The target is a bacterial isoprenyl transferase, possibly a single domain of it, from the candidate phyla. Enzymes of this family join isoprene units into longer chains.

Target sequence: MNIEKEKIPGHVAIIMDGNRRWARQHKLPRVEGHRRGASALEGILERAGDLGVKTLTVYAFSSENRFNRTKKEVNDLMRLIKYFIIKKRKDLFDRGAKLGVIGNVKVFPEDLQLAISKTKNLLKKNERIKLNIALNYGGRPEIVEAFKRIMTQKKDVAEINEELVSKNLDTNGDTDPDLIIRTGGEYRLSNFLVWQACYSELYFSDVLWPDFRPNDFDRAICEFQRRKRRFGK

The binder is a nanobody of 118 residues, with three binding loops called CDR1, CDR2 and CDR3.

Starting sequence: QVQLVESGGGLVQPGGSLRLSCAASGFELFLYEVNWYRQVPGQGLEWVTSIDIFDETNYADSVKGRFTVSRDNPKSTVSLQMNSLKPEDTGVYYCMARDFFDPEKKHWGQGTQVTVSS

A model of the two together, with the target as the first chain:
């Protein structure tokens, strides 16, 4: 599979679907699906950085998931995310990674918020790749919050445009994704980056997230490049 | 300093009950799958039960229905309730904590003796 290094997408976003289903299909405890999923993320982040991807955004926890799961499950997942961030902090630093977080994290325990803030500050000068983690995120709620922020800015109607909306989204400072990948065999965005995805190439894989390897990522990149060549890009 | 300390062992009659405890210090027990093993006289180390980071439990067939494992994360302890004890349950019971993010990283306790005898 031939990848053209000069035409690597700058921003790749991934809906990491399939952890719970993977565990169920393999008759393994639910925890093994999450463990394998975390390992897959580390592998894909490394490969993305090696290829020259500048921003990798991953859909770790949706706002719908927050309300559709038990309080214990949500709390356990948030604590797991906290310790992943803390445990991988040095590795992220050594690999030149920057950390970003999108979504409404203010509703979570202060220790998670502190872990995020400290890690972002430690990694802020790194320039190789940015890992954006979407936590308690939904695209429609994000647009609503952007509208609220704009209303507090007392803008005239004539000043409201697409650029102003984009500047008030959680992804302000990042380019829109060039490529959005969803694993797990479902063919939809599920409220992921609704505004930002307008011109993204969409790539859907039947591979469950715990099985998604660097070679699978390379296939998505190759398909992205093939589509751009077809349209003269 | 990382430690696991078992307690609650002792002598009990067949059909009796004991409650073992495994207390953790120096690390976040919540991030560890905790396993109980036993060393039965004349045999190797035998896996007994586990409780994972989501509190899902598994049991060896020889103890299903008689043993119950539970976790108390605020107290940094895991407990093993052993009911309907049999002489073949006699042995030294060890807890072992396995790191979720680095599963080769394991912490072992020193063990506690359980003796089931008339």
């Amino acid at each position: 599979m031939n990848i053209e290094k000069e035409k690597i997408p700058g921003h790749v976003a991934i809906i990491m679907d399939g952890n719970r289903r993977w565990a169920r299909q393999h008759k393994l405890p639910r925890v093994e699906g999450h463990r394998r999923g975390a390992s897959a993320l580390e592998g894909i982040l490394e490969r993305a950085g090696d290829l020259g991807v500048k921003t990798l955004t991953v859909y770790a926890f949706s706002s719908e998931n927050r309300f559709n799961r038990t309080k214990k499950e949500v709390n356990d997942l948030m604590r797991l995310i906290k310790y992943f961030i803390i445990k991988k902090r040095k590795d992220l630093f050594d690999r030149g990674a920057k950390l970003g977080v999108i979504g409404n994290v203010k509703v979570f325990p202060e220790d998670l918020q502190l872990a995020i803030s400290k890690t972002k500050n430690l990694l802020k000068k790194n320039e190789r790749i940015k890992l954006n983690i979407a936590l308690n995120y939904g695209g429609r709620p994000e647009i609503v919050e952007a509208f609220k922020r704009i209303m507090t800015q007392k803008k005239d109607v004539a000043e409201i445009n697409e650029e102003l909306v984009s500047k008030n989204l959680d992804t302000n400072g990042d380019t829109d994704p060039d490529l959005i990948i969803r694993t797990g065999g479902e063919y939809r965005l599920s409220n992921f980056l609704v505004w930002q995805a307008c011109y993204s190439e969409l790539y859907f894989s039947d591979v469950l997230w715990p099985d998604f390897r660097p070679n699978d990522f390379d296939r998505a990149i190759c398909e992205f490049q093939r589509r751009k060549r077809r349209f003269g890009k | 300093q990382v430690q696991l300390v078992e307690s609650g062992g002792g002598l009990v009659q067949p059909g009796g009950s004991l409650r073992l405890s495994c207390a953790a210090s120096g690390f976040e027990l919540f991030l560890y799958e905790v396993n109980w093993y036993r060393q039965v006289p004349g045999q190797g180390l035998e896996w007994v039960t586990s409780i994972d980071i989501f509190d899902e439990t598994n049991y060896a067939d020889s103890v299903k229905g008689r043993f119950t494992v539970s976790r108390d994360n605020p107290k940094s302890t895991v407990s093993l309730q052993m009911n309907s004890l049999k002489p073949e349950d006699t042995g030294v019971y060890y807890c072992m904590a396995r790191d979720f993010f680095d599963p080769e990283k394991k912490h072992w306790g020193q063990g506690t003796q359980v003796t089931v005898s008339s």

The site is a largely helical surface where the target's hydrophobic Val31, Leu80, Tyr83 and Phe84 lie among charged residues such as Arg30, Arg35, Lys72, Asp76, Arg79 and Lys87. Numbering runs sequentially along each chain, not by an antibody scheme. All structures and binding effects here come from computation, not from experiment. Each trial alters the baseline, the best design up to that point.

## Trial 1: position 100

With leucine in place of Phe100 in CDR3, computed binding is essentially unchanged. The phenylalanine lies against the target's Val31, His34, Arg35 and Leu80, while the smaller leucine keeps only Val31 and Arg35. Elsewhere, the binder's Arg98 loses a salt bridge to the target's Glu32 but also escapes the like charge of its Arg35, and the backbone of binder Ile53 gains a hydrogen bond to the target's Arg79. These shifts may roughly cancel. Phe100 stays.

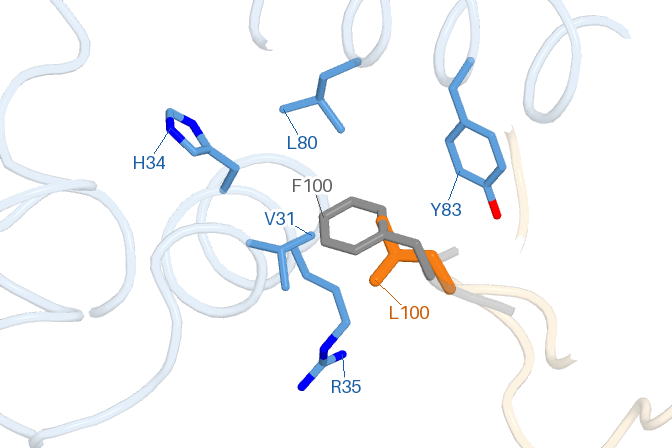
Leucine in place of Phe100 near the target's Val31, His34, Arg35 and Leu80, with the old side chain gray, the new one orange and target residues blue. These views use one predicted model apiece and draw its polar contacts as dashes; the text goes by what most predictions agree on, which may be fewer bonds.

## Trial 2: position 31

Tyrosine in place of Leu31 in CDR1 is predicted to strengthen binding. Leucine touches the target's Tyr83, and tyrosine extends that contact to Lys87. An aromatic ring plausibly suits this spot because it can rest against both another ring and the hydrocarbon stem of a lysine. CDR2 also gains contacts, with Ile53 reaching the target's Tyr83 and Arg79, and Phe54 its Leu80. Tyr31 enters the baseline.

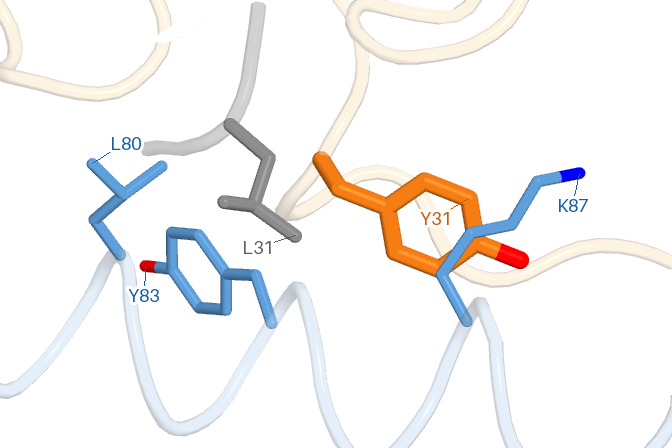
Tyrosine in place of Leu31, beside the target's Leu80, Tyr83 and Lys87.

## Trial 3: position 101

Tryptophan in place of Phe101 in CDR3 gives a poorer predicted binder. Phenylalanine nestles among the target's Ala38, Leu80, Tyr83, Phe84, Lys87 and Lys88. Tryptophan keeps most of these, trading Lys88 for Arg35, but the binder's Phe30 and Ile53 both come away from the target's Tyr83. The larger ring may disturb the surrounding fit more than a new hydrogen bond from binder Asp99 to that tyrosine can repay. Phe101 is retained.

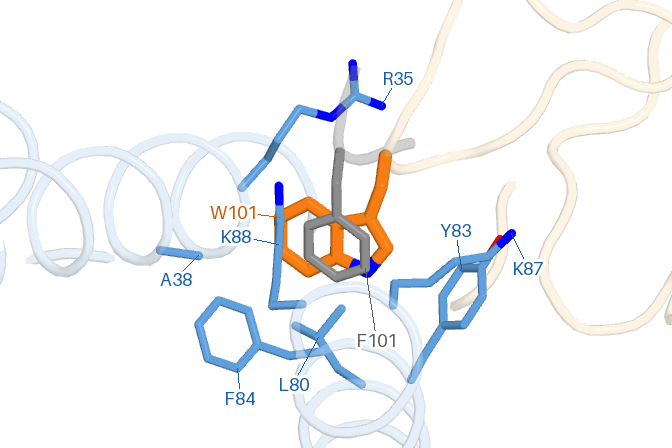
Tryptophan in place of Phe101, among the target's Arg35, Ala38, Leu80, Tyr83, Phe84, Lys87 and Lys88.

## Trial 4: positions 53 and 55

Serine in place of Ile53 and alanine in place of Asp55, both in CDR2, together underperform in silico. In the baseline, the isoleucine covers the target's Val31 and Tyr83 and hydrogen-bonds through its backbone to Arg79, with which the aspartate forms a salt bridge. The variant has no reliable bound structure. Losing hydrophobic bulk or losing the charge could be responsible, and neither substitution is kept.

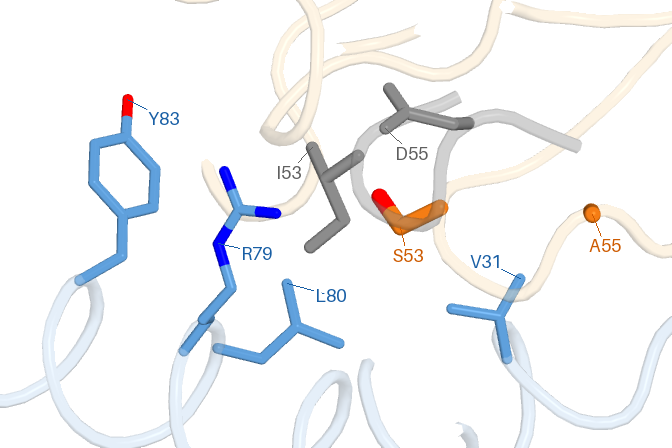
Serine in place of Ile53 and alanine in place of Asp55, near the target's Val31, Arg79, Leu80 and Tyr83.

## Trial 5: position 54

Computed binding goes down sharply with arginine in place of Phe54 in CDR2. The phenylalanine sits against the target's Arg30, Val31, His34, Asp76 and Leu80, whereas the arginine variant cannot be placed with confidence. Although Asp76 offers an opposite charge, arginine probably fares badly against the hydrophobic valine and leucine, with other positive charges close by. The baseline stands.

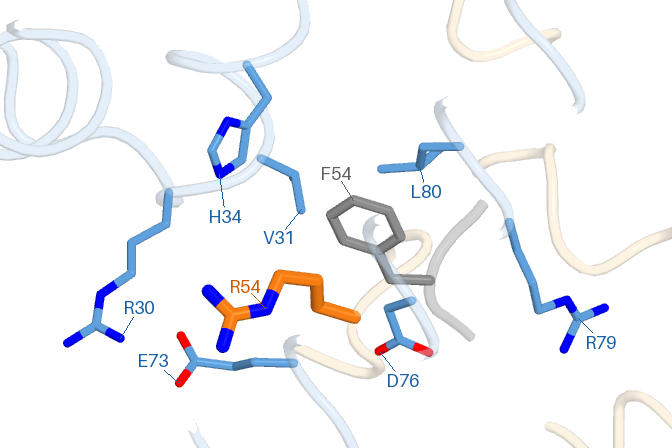
Arginine in place of Phe54, with the target's Arg30, Val31, His34, Asp76, Arg79 and Leu80.

## Trial 6: position 99

Glycine in place of Asp99 in CDR3 is neither superior nor inferior by the score. The aspartate's salt bridge to the target's Lys87 disappears, and glycine makes no lasting contact. Other contacts reshuffle, with the binder's Phe30 moving from the target's Tyr83 to its Arg79. Salt bridges exposed to water often contribute little, which may be the case here. Asp99 remains.

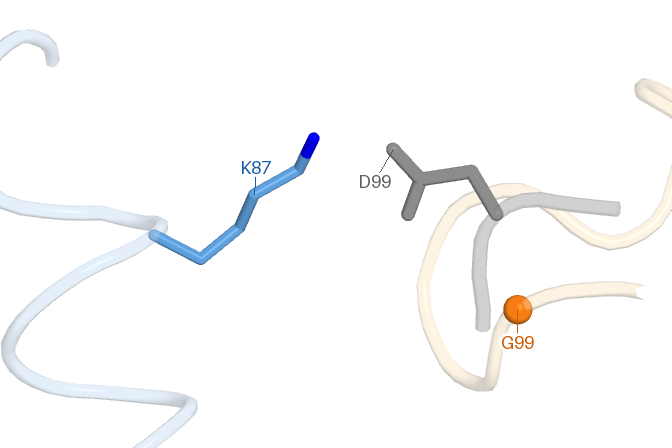
Glycine in place of Asp99, opposite the target's Lys87.

## Trial 7: positions 54 and 56

Valine in place of Phe54, combined with leucine in place of Glu56, is predicted to weaken binding greatly. No dependable model of the complex emerges. Valine is hydrophobic but may be too short to span the target's Val31 and Leu80 as phenylalanine does, and leucine cannot replace the glutamate's salt bridges to the target's Arg30 and Lys72. The two effects cannot be separated, and the pair is dropped.

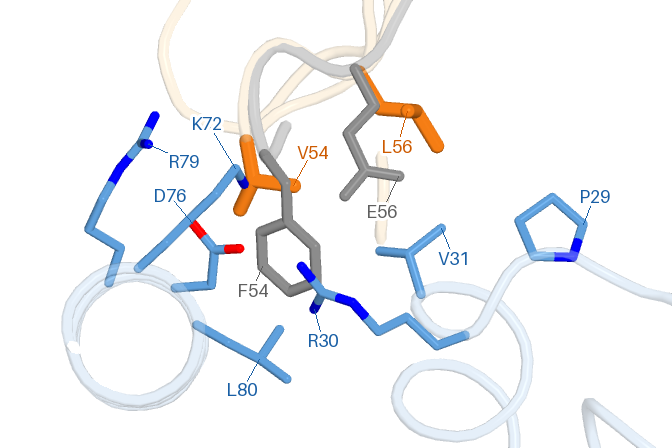
Valine in place of Phe54 and leucine in place of Glu56, laid onto the baseline's pose near the target's Arg30, Val31, Lys72, Asp76 and Leu80.

## Trial 8: position 54

Leucine in place of Phe54 outperforms the baseline in silico. It keeps the ring's contacts with the target's Val31, Asp76 and Leu80, gives up Arg30 and His34, and adds Arg79. Around it, binder Ile53 shifts from the target's Val31 to Leu80, while binder Tyr31 leaves the target's Tyr83. The position evidently needs no aromatic ring: a flexible hydrophobic side chain of sufficient reach seems to fit better. Leu54 is carried forward.

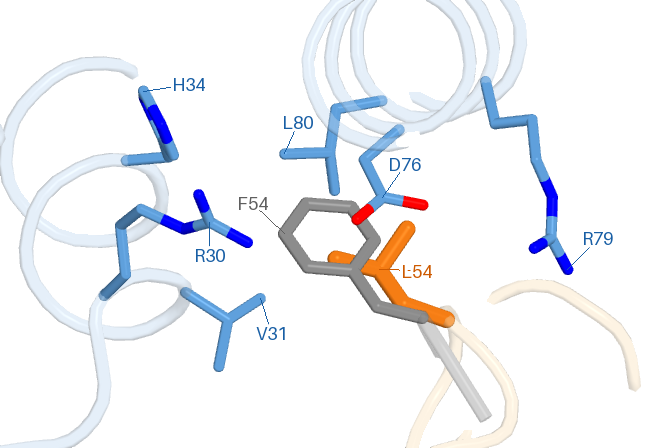
Leucine in place of Phe54, among the target's Arg30, Val31, His34, Asp76, Arg79 and Leu80.

## Trial 9: positions 31 and 54

Glycine in place of both Tyr31 and Leu54 makes a much poorer predicted binder. Gly31 loses the tyrosine's contact with the target's Lys87 and only grazes its Tyr83. Gly54 forms a backbone hydrogen bond to the target's Lys72 but gives up the leucine's packing against Val31, Asp76, Arg79 and Leu80. Stripping away both side chains probably removes too much buried surface, though the share of each is unknown. Tyr31 and Leu54 stay.

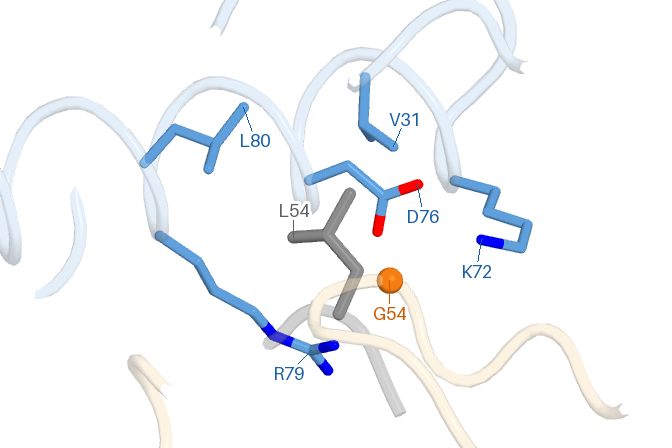
Glycine in place of Leu54, near the target's Val31, Lys72, Asp76, Arg79 and Leu80.

## Trial 10: position 103

Leucine in place of Pro103 in CDR3 leaves computed binding about level. Both residues rest against the target's Arg35, and nothing else changes at the interface. Either nonpolar side chain appears adequate for this contact, so the baseline keeps its proline.

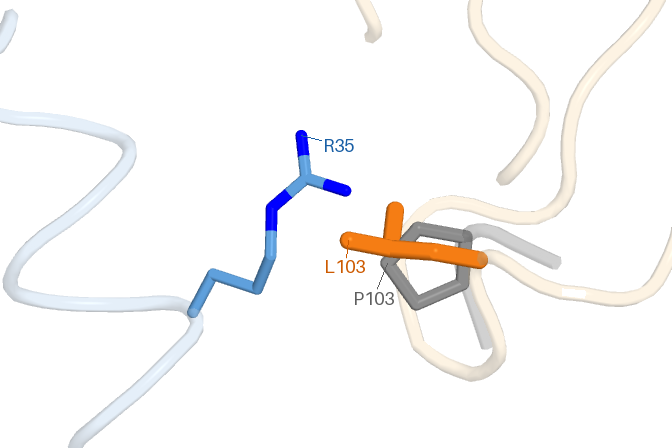
Leucine in place of Pro103, next to the target's Arg35.

## Trial 11: position 101

A design with valine in place of Phe101 is far inferior by the score. The baseline's ring contacts the target's Ala38, Tyr83, Phe84, Lys87 and Lys88, while the variant's binding mode is uncertain. Valine is probably too small to fill this space. Since tryptophan also falls short, the position seems to call for a particular size and shape, and Phe101 stays.

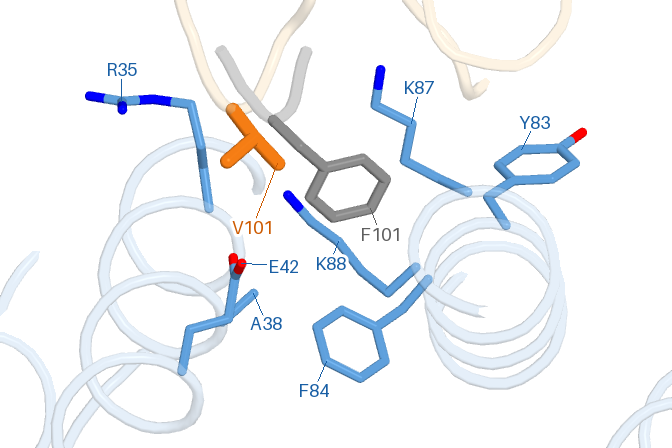
Valine in place of Phe101, overlaid on the baseline's pose with the target's Ala38, Tyr83, Phe84, Lys87 and Lys88.

## Trial 12: positions 31 and 101

When arginine in place of Tyr31 accompanies valine in place of Phe101, computed binding goes down steeply. Both original rings touch the target's Lys87, and the variant yields no trustworthy pose. Arginine could be repelled by that lysine, but the valine causes a large drop on its own, so this trial says little about position 31. The baseline is unchanged.

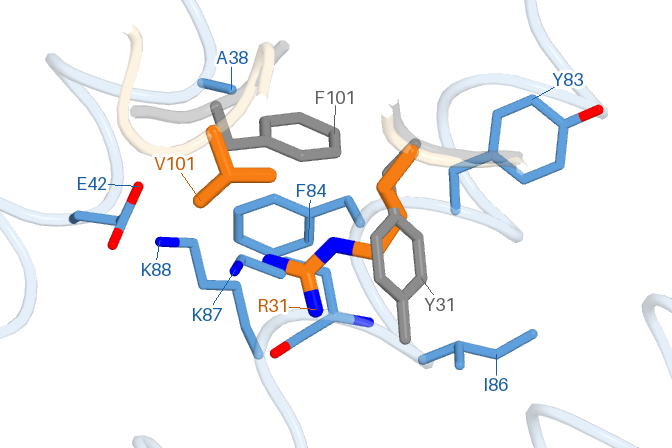
Arginine in place of Tyr31 and valine in place of Phe101, laid onto the baseline's pose near the target's Tyr83, Phe84, Ile86, Lys87 and Lys88.

## Trial 13: positions 56 and 58

Aspartate in place of Glu56 and tyrosine in place of Asn58, both in CDR2, make a better predicted binder. In this baseline, glutamate pairs with the target's Lys72 but lies near the like charge of Asp76. The shorter aspartate avoids that clash and bridges to both Lys72 and Arg30. Where asparagine makes no steady contact, tyrosine rests on the target's Pro29, a common pairing of rings. Either substitution or both may account for the gain, and both join the baseline.

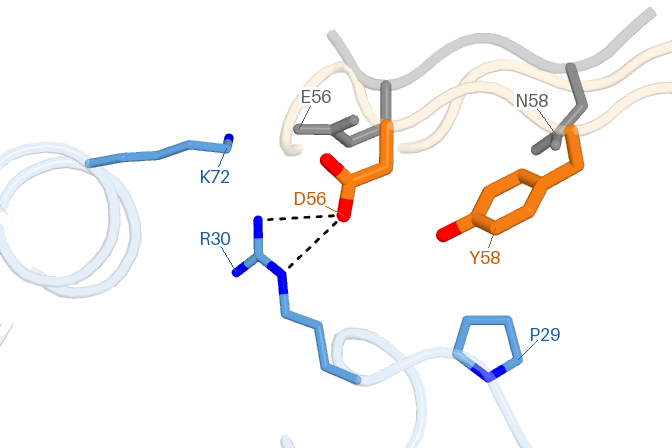
Aspartate in place of Glu56 and tyrosine in place of Asn58, with the target's Pro29, Arg30 and Lys72.

## Trial 14: position 55

Glycine in place of Asp55 is predicted to weaken binding. The aspartate forms a salt bridge with the target's Arg79, which glycine hardly reaches, and no new contact compensates. The lost charge pair or a looser loop may explain the drop in this setting. The baseline keeps Asp55.

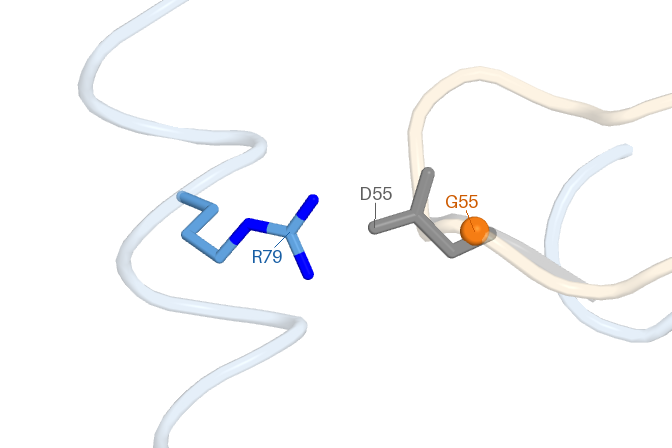
Glycine in place of Asp55, facing the target's Arg79.

## Trial 15: positions 30 and 55

With lysine in place of Phe30 in CDR1 and glycine in place of Asp55, computed binding goes up. The phenylalanine lies against the target's Tyr83, which lysine only brushes, and Gly55 again gives up the bridge to the target's Arg79. Binder Leu54 regains contact with that arginine, but binder Asp56 loses the target's Arg30 and comes near its Asp76. These contacts do not explain the gain. Because glycine alone underperforms, lysine appears to make the difference, although it is untested with Asp55 present. Both substitutions are kept.

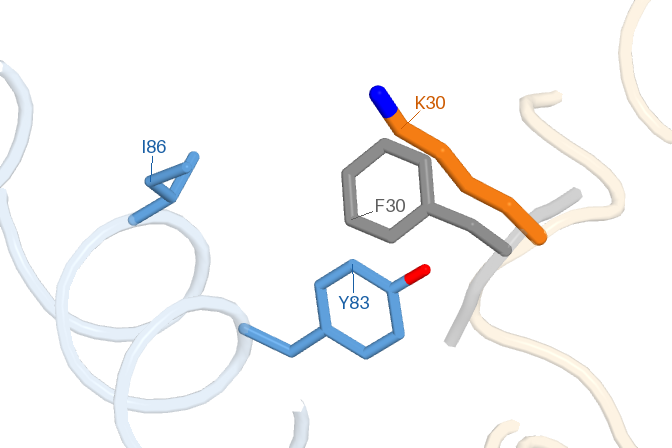
Lysine in place of Phe30, near the target's Tyr83 and Ile86.

## The resulting design

The best design overall comes from trial 15 and carries Lys30, Tyr31, Leu54, Gly55, Asp56 and Tyr58. It is a far better predicted binder than the start, and its interface is modelled with confidence.

Final sequence: QVQLVESGGGLVQPGGSLRLSCAASGFELKYYEVNWYRQVPGQGLEWVTSIDILGDTYYADSVKGRFTVSRDNPKSTVSLQMNSLKPEDTGVYYCMARDFFDPEKKHWGQGTQVTVSS

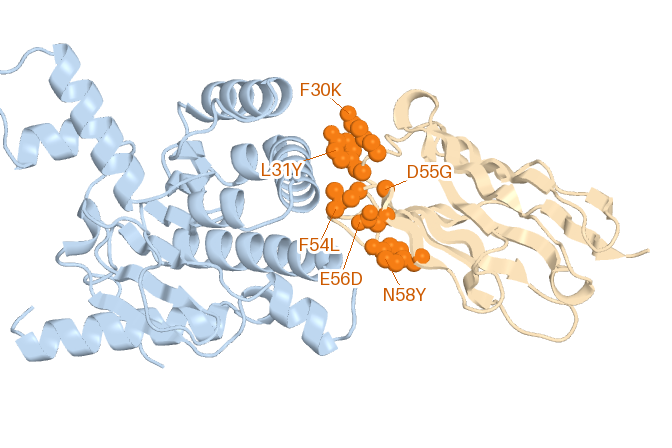
The whole final complex, with the target pale blue, the binder pale orange and the side chains that differ from the start as orange spheres.

The predictions favor a binder that covers the target's hydrophobic residues with well-sized side chains. Phenylalanine is preferred at binder position 101, against the target's Ala38, Tyr83 and Phe84, and leucine at 54, against its Val31 and Leu80. Tyrosine at 31 reaches the target's Tyr83 and Lys87. Ile53 and Phe100 complete the binder's hydrophobic core, with leucine tolerated at 100. At the edge, aspartate at 56 by the target's Lys72 and tyrosine at 58 on its Pro29 are favored as a pair.

Binder positions 99 and 103 look permissive, while glycine at 55 is favored only alongside lysine at 30. The predictions argue against arginine at 54, against valine or tryptophan at 101, and against combinations that trim the large side chains at 31, 53 or 54 to very small ones.